# Minibinder design review: a bacterial DUF615 domain-containing protein

The binder covers a largely helical surface of a bacterial DUF615 domain-containing protein, rich in arginine, lysine and histidine, with scattered acidic and hydrophobic side chains. All structures and binding effects described here are computed predictions, not measurements.

Target sequence: MTEKISRSALKRRFKDEESAAQELSLLTDKDLKRLPAGQAVKEEILRCRNMKGGARNRQVKHLAKIMREEDSVETILDFLTERKGSHLKANTLHREAERLRDVLINEAIEQQQYSLQAGVVWEPDWRGKDLDAIVRQYPIDEGDLRKTVFQYVKTRFHNHHREIFRIIKAAVEKNEMLKRLV

Starting minibinder, 70 residues: MEAIAREIIEAARRGDDRALSRLADELRERVDETDDSDLEHELFELISYIEYGPGDPDEIERAVRRVLSQ

The predicted pose of the binder on its target:
Amino acid sequence: MTEKISRSALKRRFKDEESAAQELSLLTDKDLKRLPAGQAVKEEILRCRNMKGGARNRQVKHLAKIMREEDSVETILDFLTERKGSHLKANTLHREAERLRDVLINEAIEQQQYSLQAGVVWEPDWRGKDLDAIVRQYPIDEGDLRKTVFQYVKTRFHNHHREIFRIIKAAVEKNEMLKRLV
Amino acid sequence: MEAIAREIIEAARRGDDRALSRLADELRERVDETDDSDLEHELFELISYIEYGPGDPDEIERAVRRVLSQ
């Protein structure tokens, strides 16, 4: 019945559109690819992300105008809402990846100590229950994982610690996507 | 949080991996302090960019801005 928009409601709608445009200007490349919007909107997002200060604010308002002209505002708002709804799952996967990384490192340290006590040269072929369980459950190249964990435990260089996490995080995310495909 | 944000951007611009690693640890403390899942997500994204990505300063700055916008 009442499709008439009050002056107050119109002002709030424009602020919502500008707030959405600000959020779009900060999207990751992954989310930008998934955004259900036309090419004009996506090109304008890329322009916004390269700007700062007052020039950026003006460009964000222009993005909001393009969204209105393309009639994509509601679709974009729905995408942003769904994206936020997925944050709890993403947080769970990140924490799981950190836990699995730490479990593997602790197992490798323990196996290194057993080799040292036995007078055996420690190599990246140790028998590890936790490693075996992880490579069975997740789509990970066992050789890559063993090599990276071995290098971290051997050197304690932080770049290897980071690489263990990267390998596990990618596998945890891929496994979650495969579950949804049934 | 604003002071940490400036340090992260400056460290990213100069390629200071040691500083970024220390700052990532500070961000993890903030993750433990929040119950806001949107802030937590953006903090994890920022940690990932400064620790695991190729260290693109523009991507890191955008991730910092997403954290600050929460």

Each step makes substitutions in the parent, the best design at that point, and is judged against it. Substitutions always refer to the binder.

## Helices 2 and 3 of the binder

Step 1 makes p.Arg28Val/p.Glu45Asp, and predicted binding is sharply reduced. In the parent, binder Arg28 forms a salt bridge with target Glu98, close to the like charge of target Arg101, while binder Glu45 only grazes target Thr28. The variant cannot be placed reliably on the target. Valine cannot keep the salt bridge, which is a plausible cause, but the two substitutions are not separated.

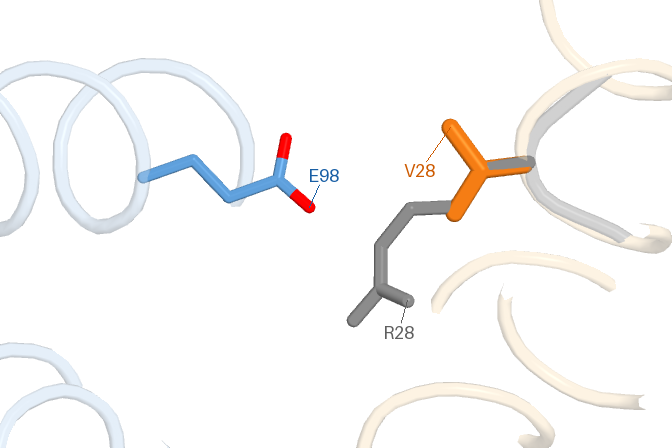
The p.Arg28Val variant is laid onto the parent's pose, with the old side chain gray, the new one orange and target Glu98 blue. The close-ups each come from a single predicted structure, whose polar contacts are dashed; some don't hold up in repeat predictions, and the text doesn't count them.

With p.Ser21Phe/p.Ser69Ala in step 2, predicted binding is reduced. Binder position 21 trades a hydrogen bond to target His158 for ring contacts with target His158 and Arg162, and binder Ala69 newly meets target Leu26. Elsewhere, binder Asp17 gains a salt bridge to target Arg162, but binder Glu40 loses its hydrogen bond to target Asn91. The gains may not repay the lost hydrogen bonds, and the parent stays.

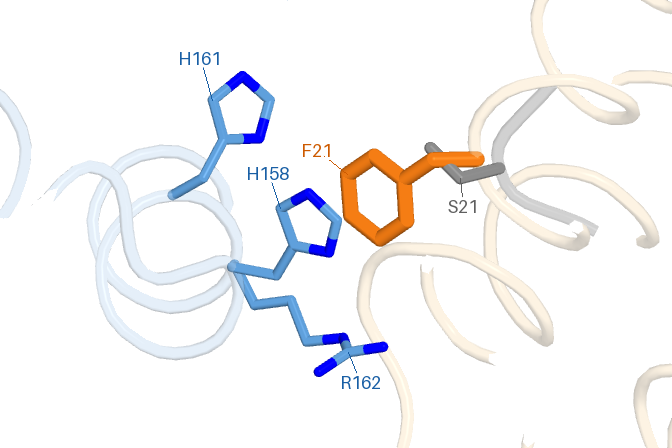
The p.Ser21Phe substitution is shown beside target His158, His161 and Arg162.

Step 3 combines p.Ser21Phe/p.Tyr52Ala and greatly reduces predicted binding. The parent's Ser21 hydrogen-bonds to target His158, and its Tyr52 rests against target Phe165. No dependable bound arrangement emerges for the variant, so the loss of that aromatic pairing is only a possible explanation.

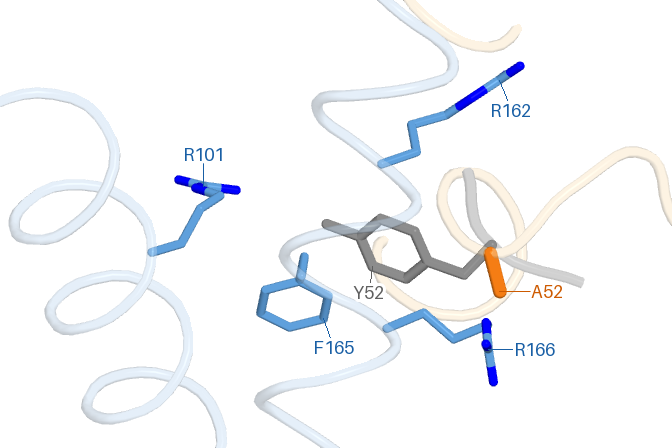
The p.Tyr52Ala substitution is overlaid on the parent's pose near target Arg101, Arg162, Phe165 and Arg166.

In step 4, p.Ser21Phe/p.Tyr52Ala/p.Arg66Glu, predicted binding is again greatly reduced. Besides the two side chains just discussed, this removes binder Arg66, which lies against target Leu26 and hydrogen-bonds to its backbone. Glutamate might in principle suit nearby target Arg83 better, yet the variant's placement remains uncertain. Since step 3 fares similarly without it, p.Arg66Glu cannot be judged here, and the starting design remains the parent.

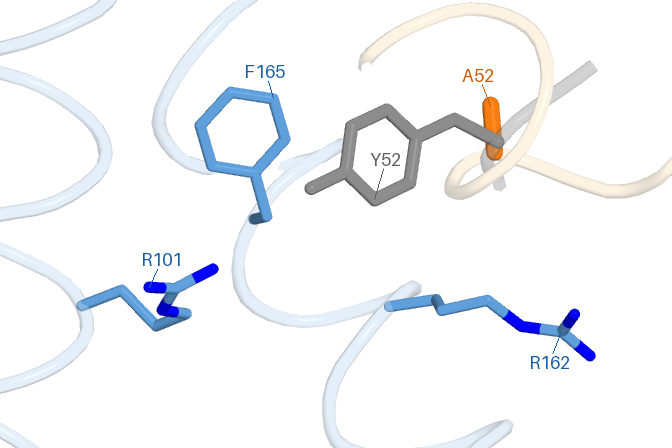
This variant's p.Tyr52Ala is laid onto the parent's pose with target Arg101, Arg162 and Phe165.

## Around target Arg83 and His87

Step 5, p.Glu42Ala/p.Arg62Ala, leaves predicted binding essentially unchanged and is not kept. Binder Glu42 gives up a salt bridge to target Arg83, and binder Arg62 no longer sits against the like charge of target Arg49. Neither alanine makes a lasting contact. Salt bridges also turn over elsewhere: binder Asp17 gains one with target Arg162, and binder Glu61 loses one with target Lys52. These effects may roughly cancel.

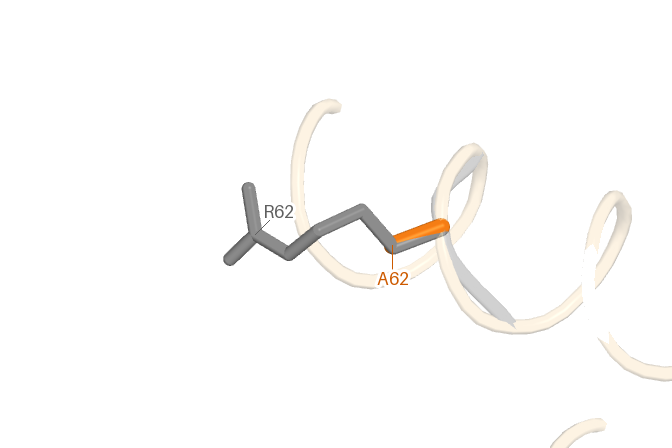
The p.Arg62Ala site is shown with the parent laid onto the new pose and no target residue near enough to draw.

Step 6 introduces p.Asp38Glu/p.His41Phe, and predicted binding is improved. Binder Glu38 keeps the hydrogen bond to target His87, and its longer side chain now lies along target Lys84 and His87. Binder Phe41 retains the His87 contact and the backbone hydrogen bond to target Asn91 while also reaching target Ala90. Extra reach and a nonpolar ring probably cover this helix more fully, although neither substitution can be credited alone. Both are carried forward.

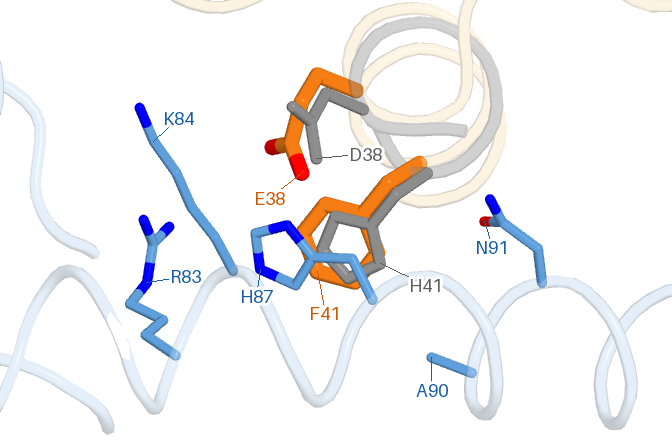
The p.Asp38Glu/p.His41Phe pair is shown with target Arg83, Lys84, His87, Ala90 and Asn91.

For p.Phe41His/p.Arg66Tyr, step 7, predicted binding is strongly reduced. Binder His41 still touches target His87 but lacks the contacts with target Ala90 and Asn91. Binder Tyr66 stays against target Leu26 without arginine's hydrogen bond to the backbone, and binder Tyr52 loses target Phe165. The result fits a preference for phenylalanine at 41, though position 66 could equally be responsible. The parent stands.

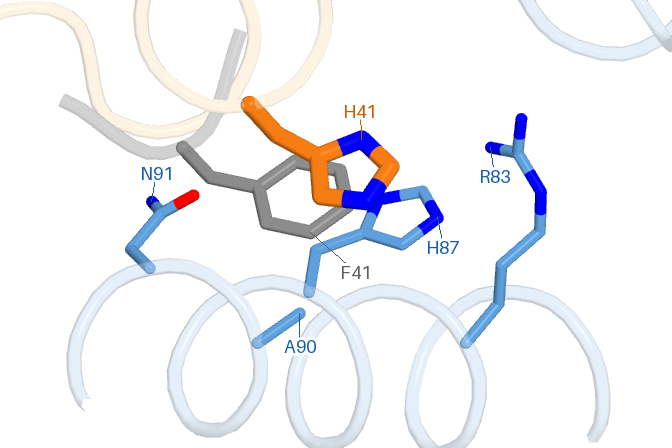
The p.Phe41His substitution appears among target Arg83, His87, Ala90 and Asn91.

## The target helix from His158 to Lys169

Step 8 applies p.Ser21Phe/p.Tyr52Ala/p.Gly55Ile and improves predicted binding, giving a new parent. Where binder Ser21 hardly reaches target His158, Phe21 lies against target His158, His161 and Arg162. Binder Ala52 still meets target Phe165 and adds a backbone hydrogen bond to target Arg166. Binder Ile55 leans on target Arg162, where glycine has no steady contact. Binder Ser48 also gains hydrogen bonds to target His94 and Lys169.

Histidine rings and the hydrocarbon stem of arginine offer plausible surfaces for nonpolar side chains. Two of these substitutions fare badly in step 3, so context matters: the difference could come from Ile55, from the step 6 substitutions, or from both.

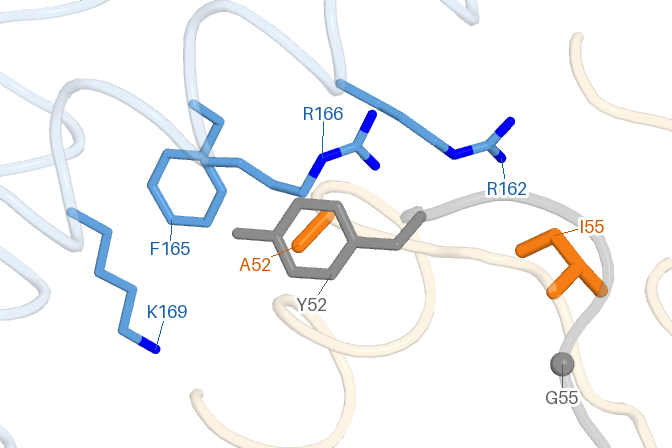
The p.Tyr52Ala/p.Gly55Ile substitutions are drawn with target Arg162, Phe165, Arg166 and Lys169.

## The central target helix and its flanks

In step 9, p.Arg28His/p.Arg66Asn reduces predicted binding by a wide margin and is discarded. Binder position 28 loses its salt bridge to target Glu98, and in a shifted pose the histidine sits against target His87. Binder Asn66 keeps neither of arginine's contacts with target Leu26, and binder Phe21 parts from target Arg162. The two long arginines may help hold the binder in register.

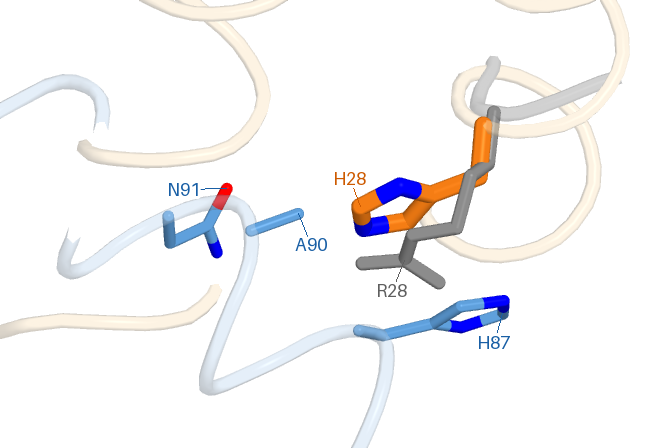
The p.Arg28His substitution is shown near target His87, Ala90 and Asn91, with the parent laid onto the new pose.

Step 10 is p.Glu40Ala/p.Phe41Ala/p.Ser48Glu, and predicted binding is severely reduced. In the parent, binder Glu40 hydrogen-bonds to target Asn91 and pairs with target Arg95, binder Phe41 covers target His87 and Ala90, and binder Ser48 links target His94 and Lys169. The variant yields no trustworthy pose and is dropped. Disturbing so much of binder helix 3 probably undermines the centre of the interface, but each substitution's share is unknown.

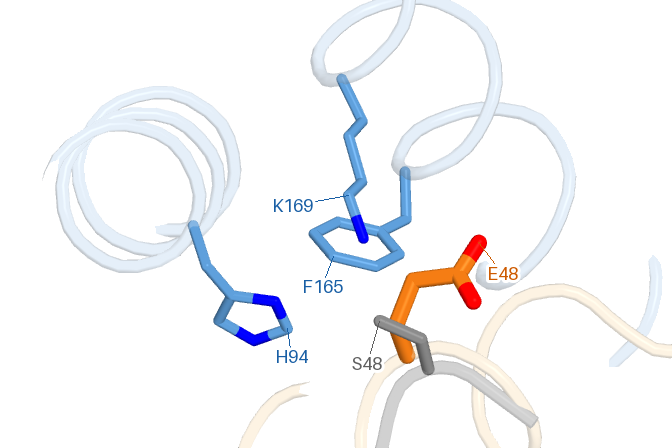
The p.Ser48Glu substitution is overlaid on the parent's pose beside target His94, Phe165 and Lys169.

## Binder helix 4 and the C-terminus

With step 11, p.Leu20Phe/p.Arg66Tyr, predicted binding is heavily reduced, so the parent is retained. Binder position 20 loses its faint contact with target Arg162. The binder adopts a different pose, in which position 66 leaves target Leu26 and the tyrosine touches and hydrogen-bonds to target Arg162. These new contacts belong to a rearranged complex and should not be read as additions to the parent's interface.

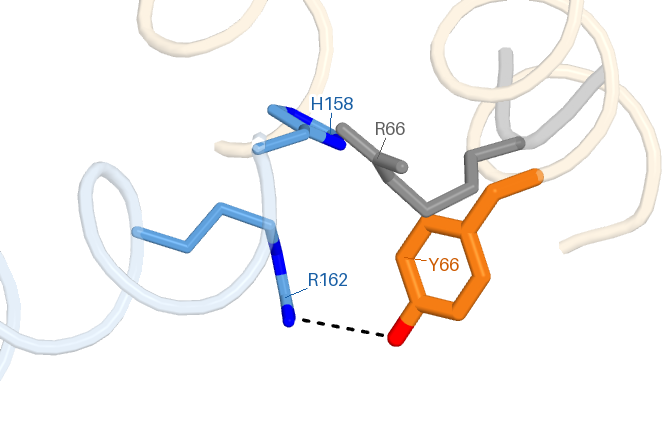
The p.Arg66Tyr substitution is drawn with target His158 and Arg162, the parent being laid onto the new pose.

Step 12 brings p.Arg62Pro/p.Gln70Arg, with which predicted binding is improved. Binder Pro62 makes no steady target contact, ending the close approach of Arg62 to target Arg49. Unlike the unengaged glutamine, binder Arg70 forms a salt bridge with target Glu23 and lies against target Leu26, despite nearby target Arg83. Binder Arg66 now rests on target Thr28.

Both relief of repulsion and the new charge pair could help. Removing Arg62 brings no net gain in step 5, which points tentatively to Arg70, but neither step isolates it. Both substitutions pass into the parent.

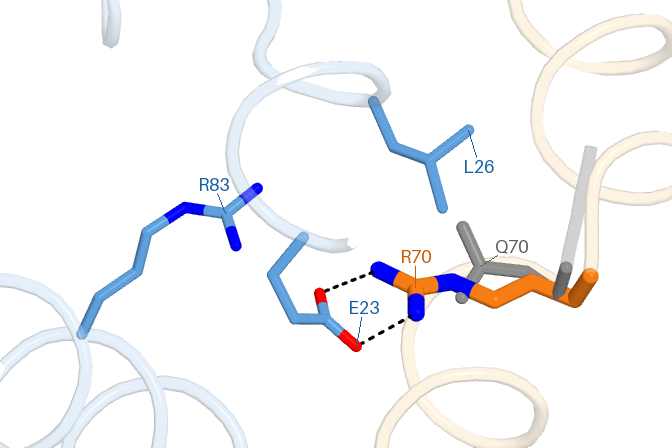
The p.Gln70Arg substitution is shown with target Glu23, Leu26 and Arg83, with the parent laid onto the new pose.

## From target His94 and Glu98 across to Phe165

Under p.Arg28His/p.Ala52Gln in step 13, predicted binding is sharply reduced. Binder His28 only brushes target Glu98, without the salt bridge. Binder Gln52 touches target Arg166 but loses the backbone hydrogen bond there and the contact with target Phe165. The pose shifts, and hydrogen bonds from binder Ser48 to target His94 and from the binder Ile50 backbone to target Arg162 disappear. Lost charge at 28 or a poorer fit at 52 could be responsible, and neither substitution is kept.

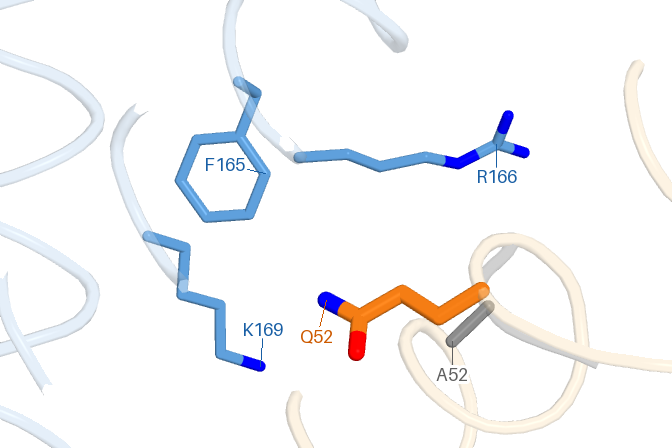
The p.Ala52Gln substitution appears beside target Phe165, Arg166 and Lys169, with the parent laid onto the new pose.

After p.Arg18His/p.Ser48Ala, step 14, predicted binding is about the same, and the parent stays. Either side chain at binder position 18 only skims target His158. Binder Ala48 loses the hydrogen bonds to target His94 and Lys169, retaining marginal contact with them and with target Phe165. Those bonds therefore seem to contribute little, perhaps because water satisfies the same groups about as well.

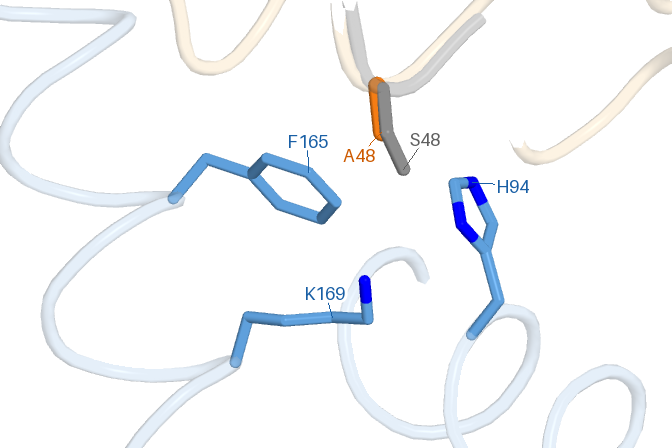
The p.Ser48Ala substitution is shown among target His94, Phe165 and Lys169.

Step 15, p.Arg28Gly/p.Glu51Arg, greatly reduces predicted binding and is set aside. Binder Gly28 has no side chain to pair with target Glu98. At binder position 51, a salt bridge with target Arg101 gives way to a positive charge beside target Arg101 and Arg162. Binder Asp17 also loses its salt bridge to target Arg162. Poorer charge complementarity is the likely explanation, and glycine may also loosen binder helix 2.

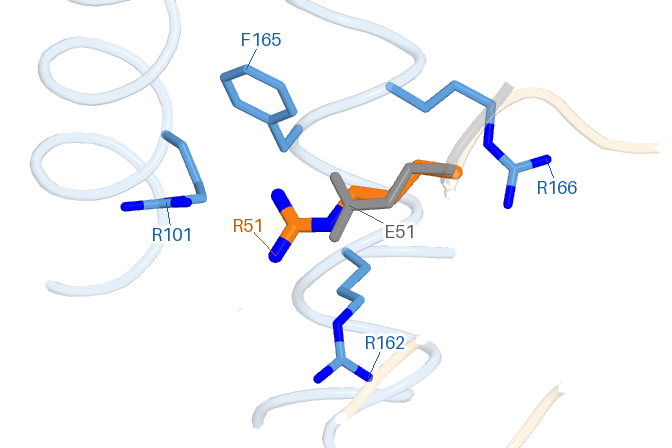
The p.Glu51Arg substitution is drawn with target Arg101, Arg162, Phe165 and Arg166, with the parent laid onto the new pose.

In step 16, p.Phe44Leu/p.Arg66Val/p.Arg70Ile leaves predicted binding much reduced. Binder Leu44 still meets target Asn91 and His94 but lacks phenylalanine's contact with target Arg95. Binder Val66 loses target Thr28, while binder Ile70 gives up the salt bridge to target Glu23 and scarcely reaches target Leu26. These smaller aliphatic side chains seem to lack the reach or charge the sites favor, and none is adopted.

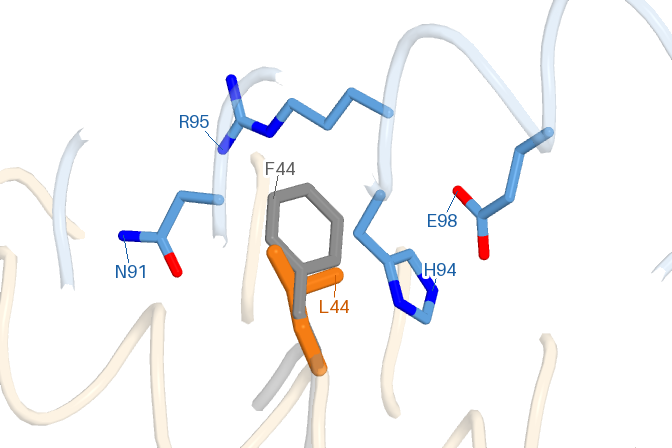
The p.Phe44Leu substitution is shown with target Asn91, His94, Arg95 and Glu98.

Step 17 makes p.Arg18Tyr/p.Arg28Tyr/p.Arg70Ala, and predicted binding is strongly reduced. The parent's Arg18 is peripheral, whereas its Arg28 and Arg70 pair with target Glu98 and Glu23, respectively. The variant has no reliable placement, so the loss of those charge pairs remains an inferred cause. The parent is retained.

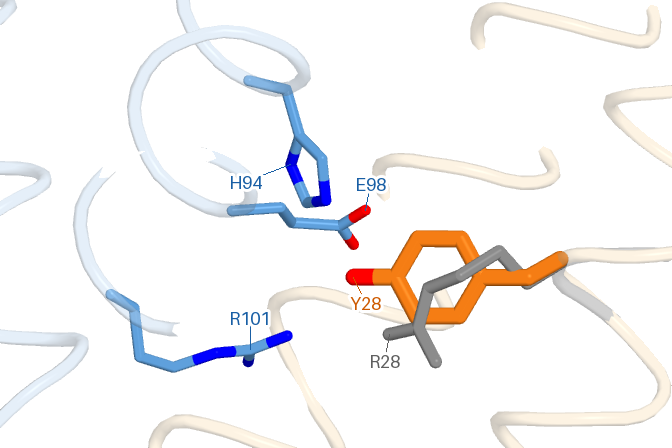
The p.Arg28Tyr substitution is overlaid on the parent's pose near target His94, Glu98 and Arg101.

## The whole interface

The best design is the one from step 12, carrying p.Ser21Phe/p.Asp38Glu/p.His41Phe/p.Tyr52Ala/p.Gly55Ile/p.Arg62Pro/p.Gln70Arg. Its predicted binding is greatly improved over the start, and its interface is modelled with confidence.

Final sequence: MEAIAREIIEAARRGDDRALFRLADELRERVDETDDSELEFELFELISYIEAGPIDPDEIEPAVRRVLSR

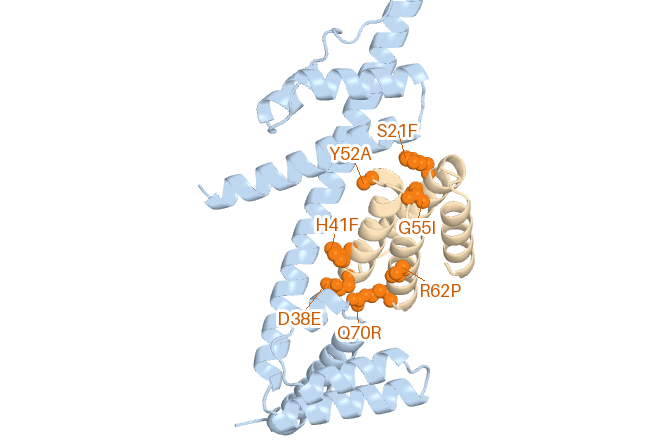
The final complex shows the target in pale blue and the binder in pale orange, with side chains that differ from the start as orange spheres.

The predictions favor nonpolar coverage of the target's helices, framed by matched charges, although every preference rests on substitutions made in groups. At the centre, they favor aromatic rings at binder positions 41 and 44, spanning target His87 to Arg95, with binder Glu38 reaching target His87 and binder Glu40 pairing with target Arg95. Against target His158 to Arg166, they favor binder Phe21, Ala52 and Ile55 as a set. Binder position 48 accepts either serine or alanine.

The favored charge pairs are binder Arg28 with target Glu98, binder Glu51 with target Arg101, binder Asp17 with target Arg162, and binder Arg70 with target Glu23. Every variant that replaces binder Arg28 or Arg66 has greatly reduced predicted binding, so both are best kept. The predictions also caution against a positive charge at binder position 51, smaller side chains at 40, 41, 44 or 70, and using Phe21 with Ala52 outside the context of Glu38, Phe41 and Ile55.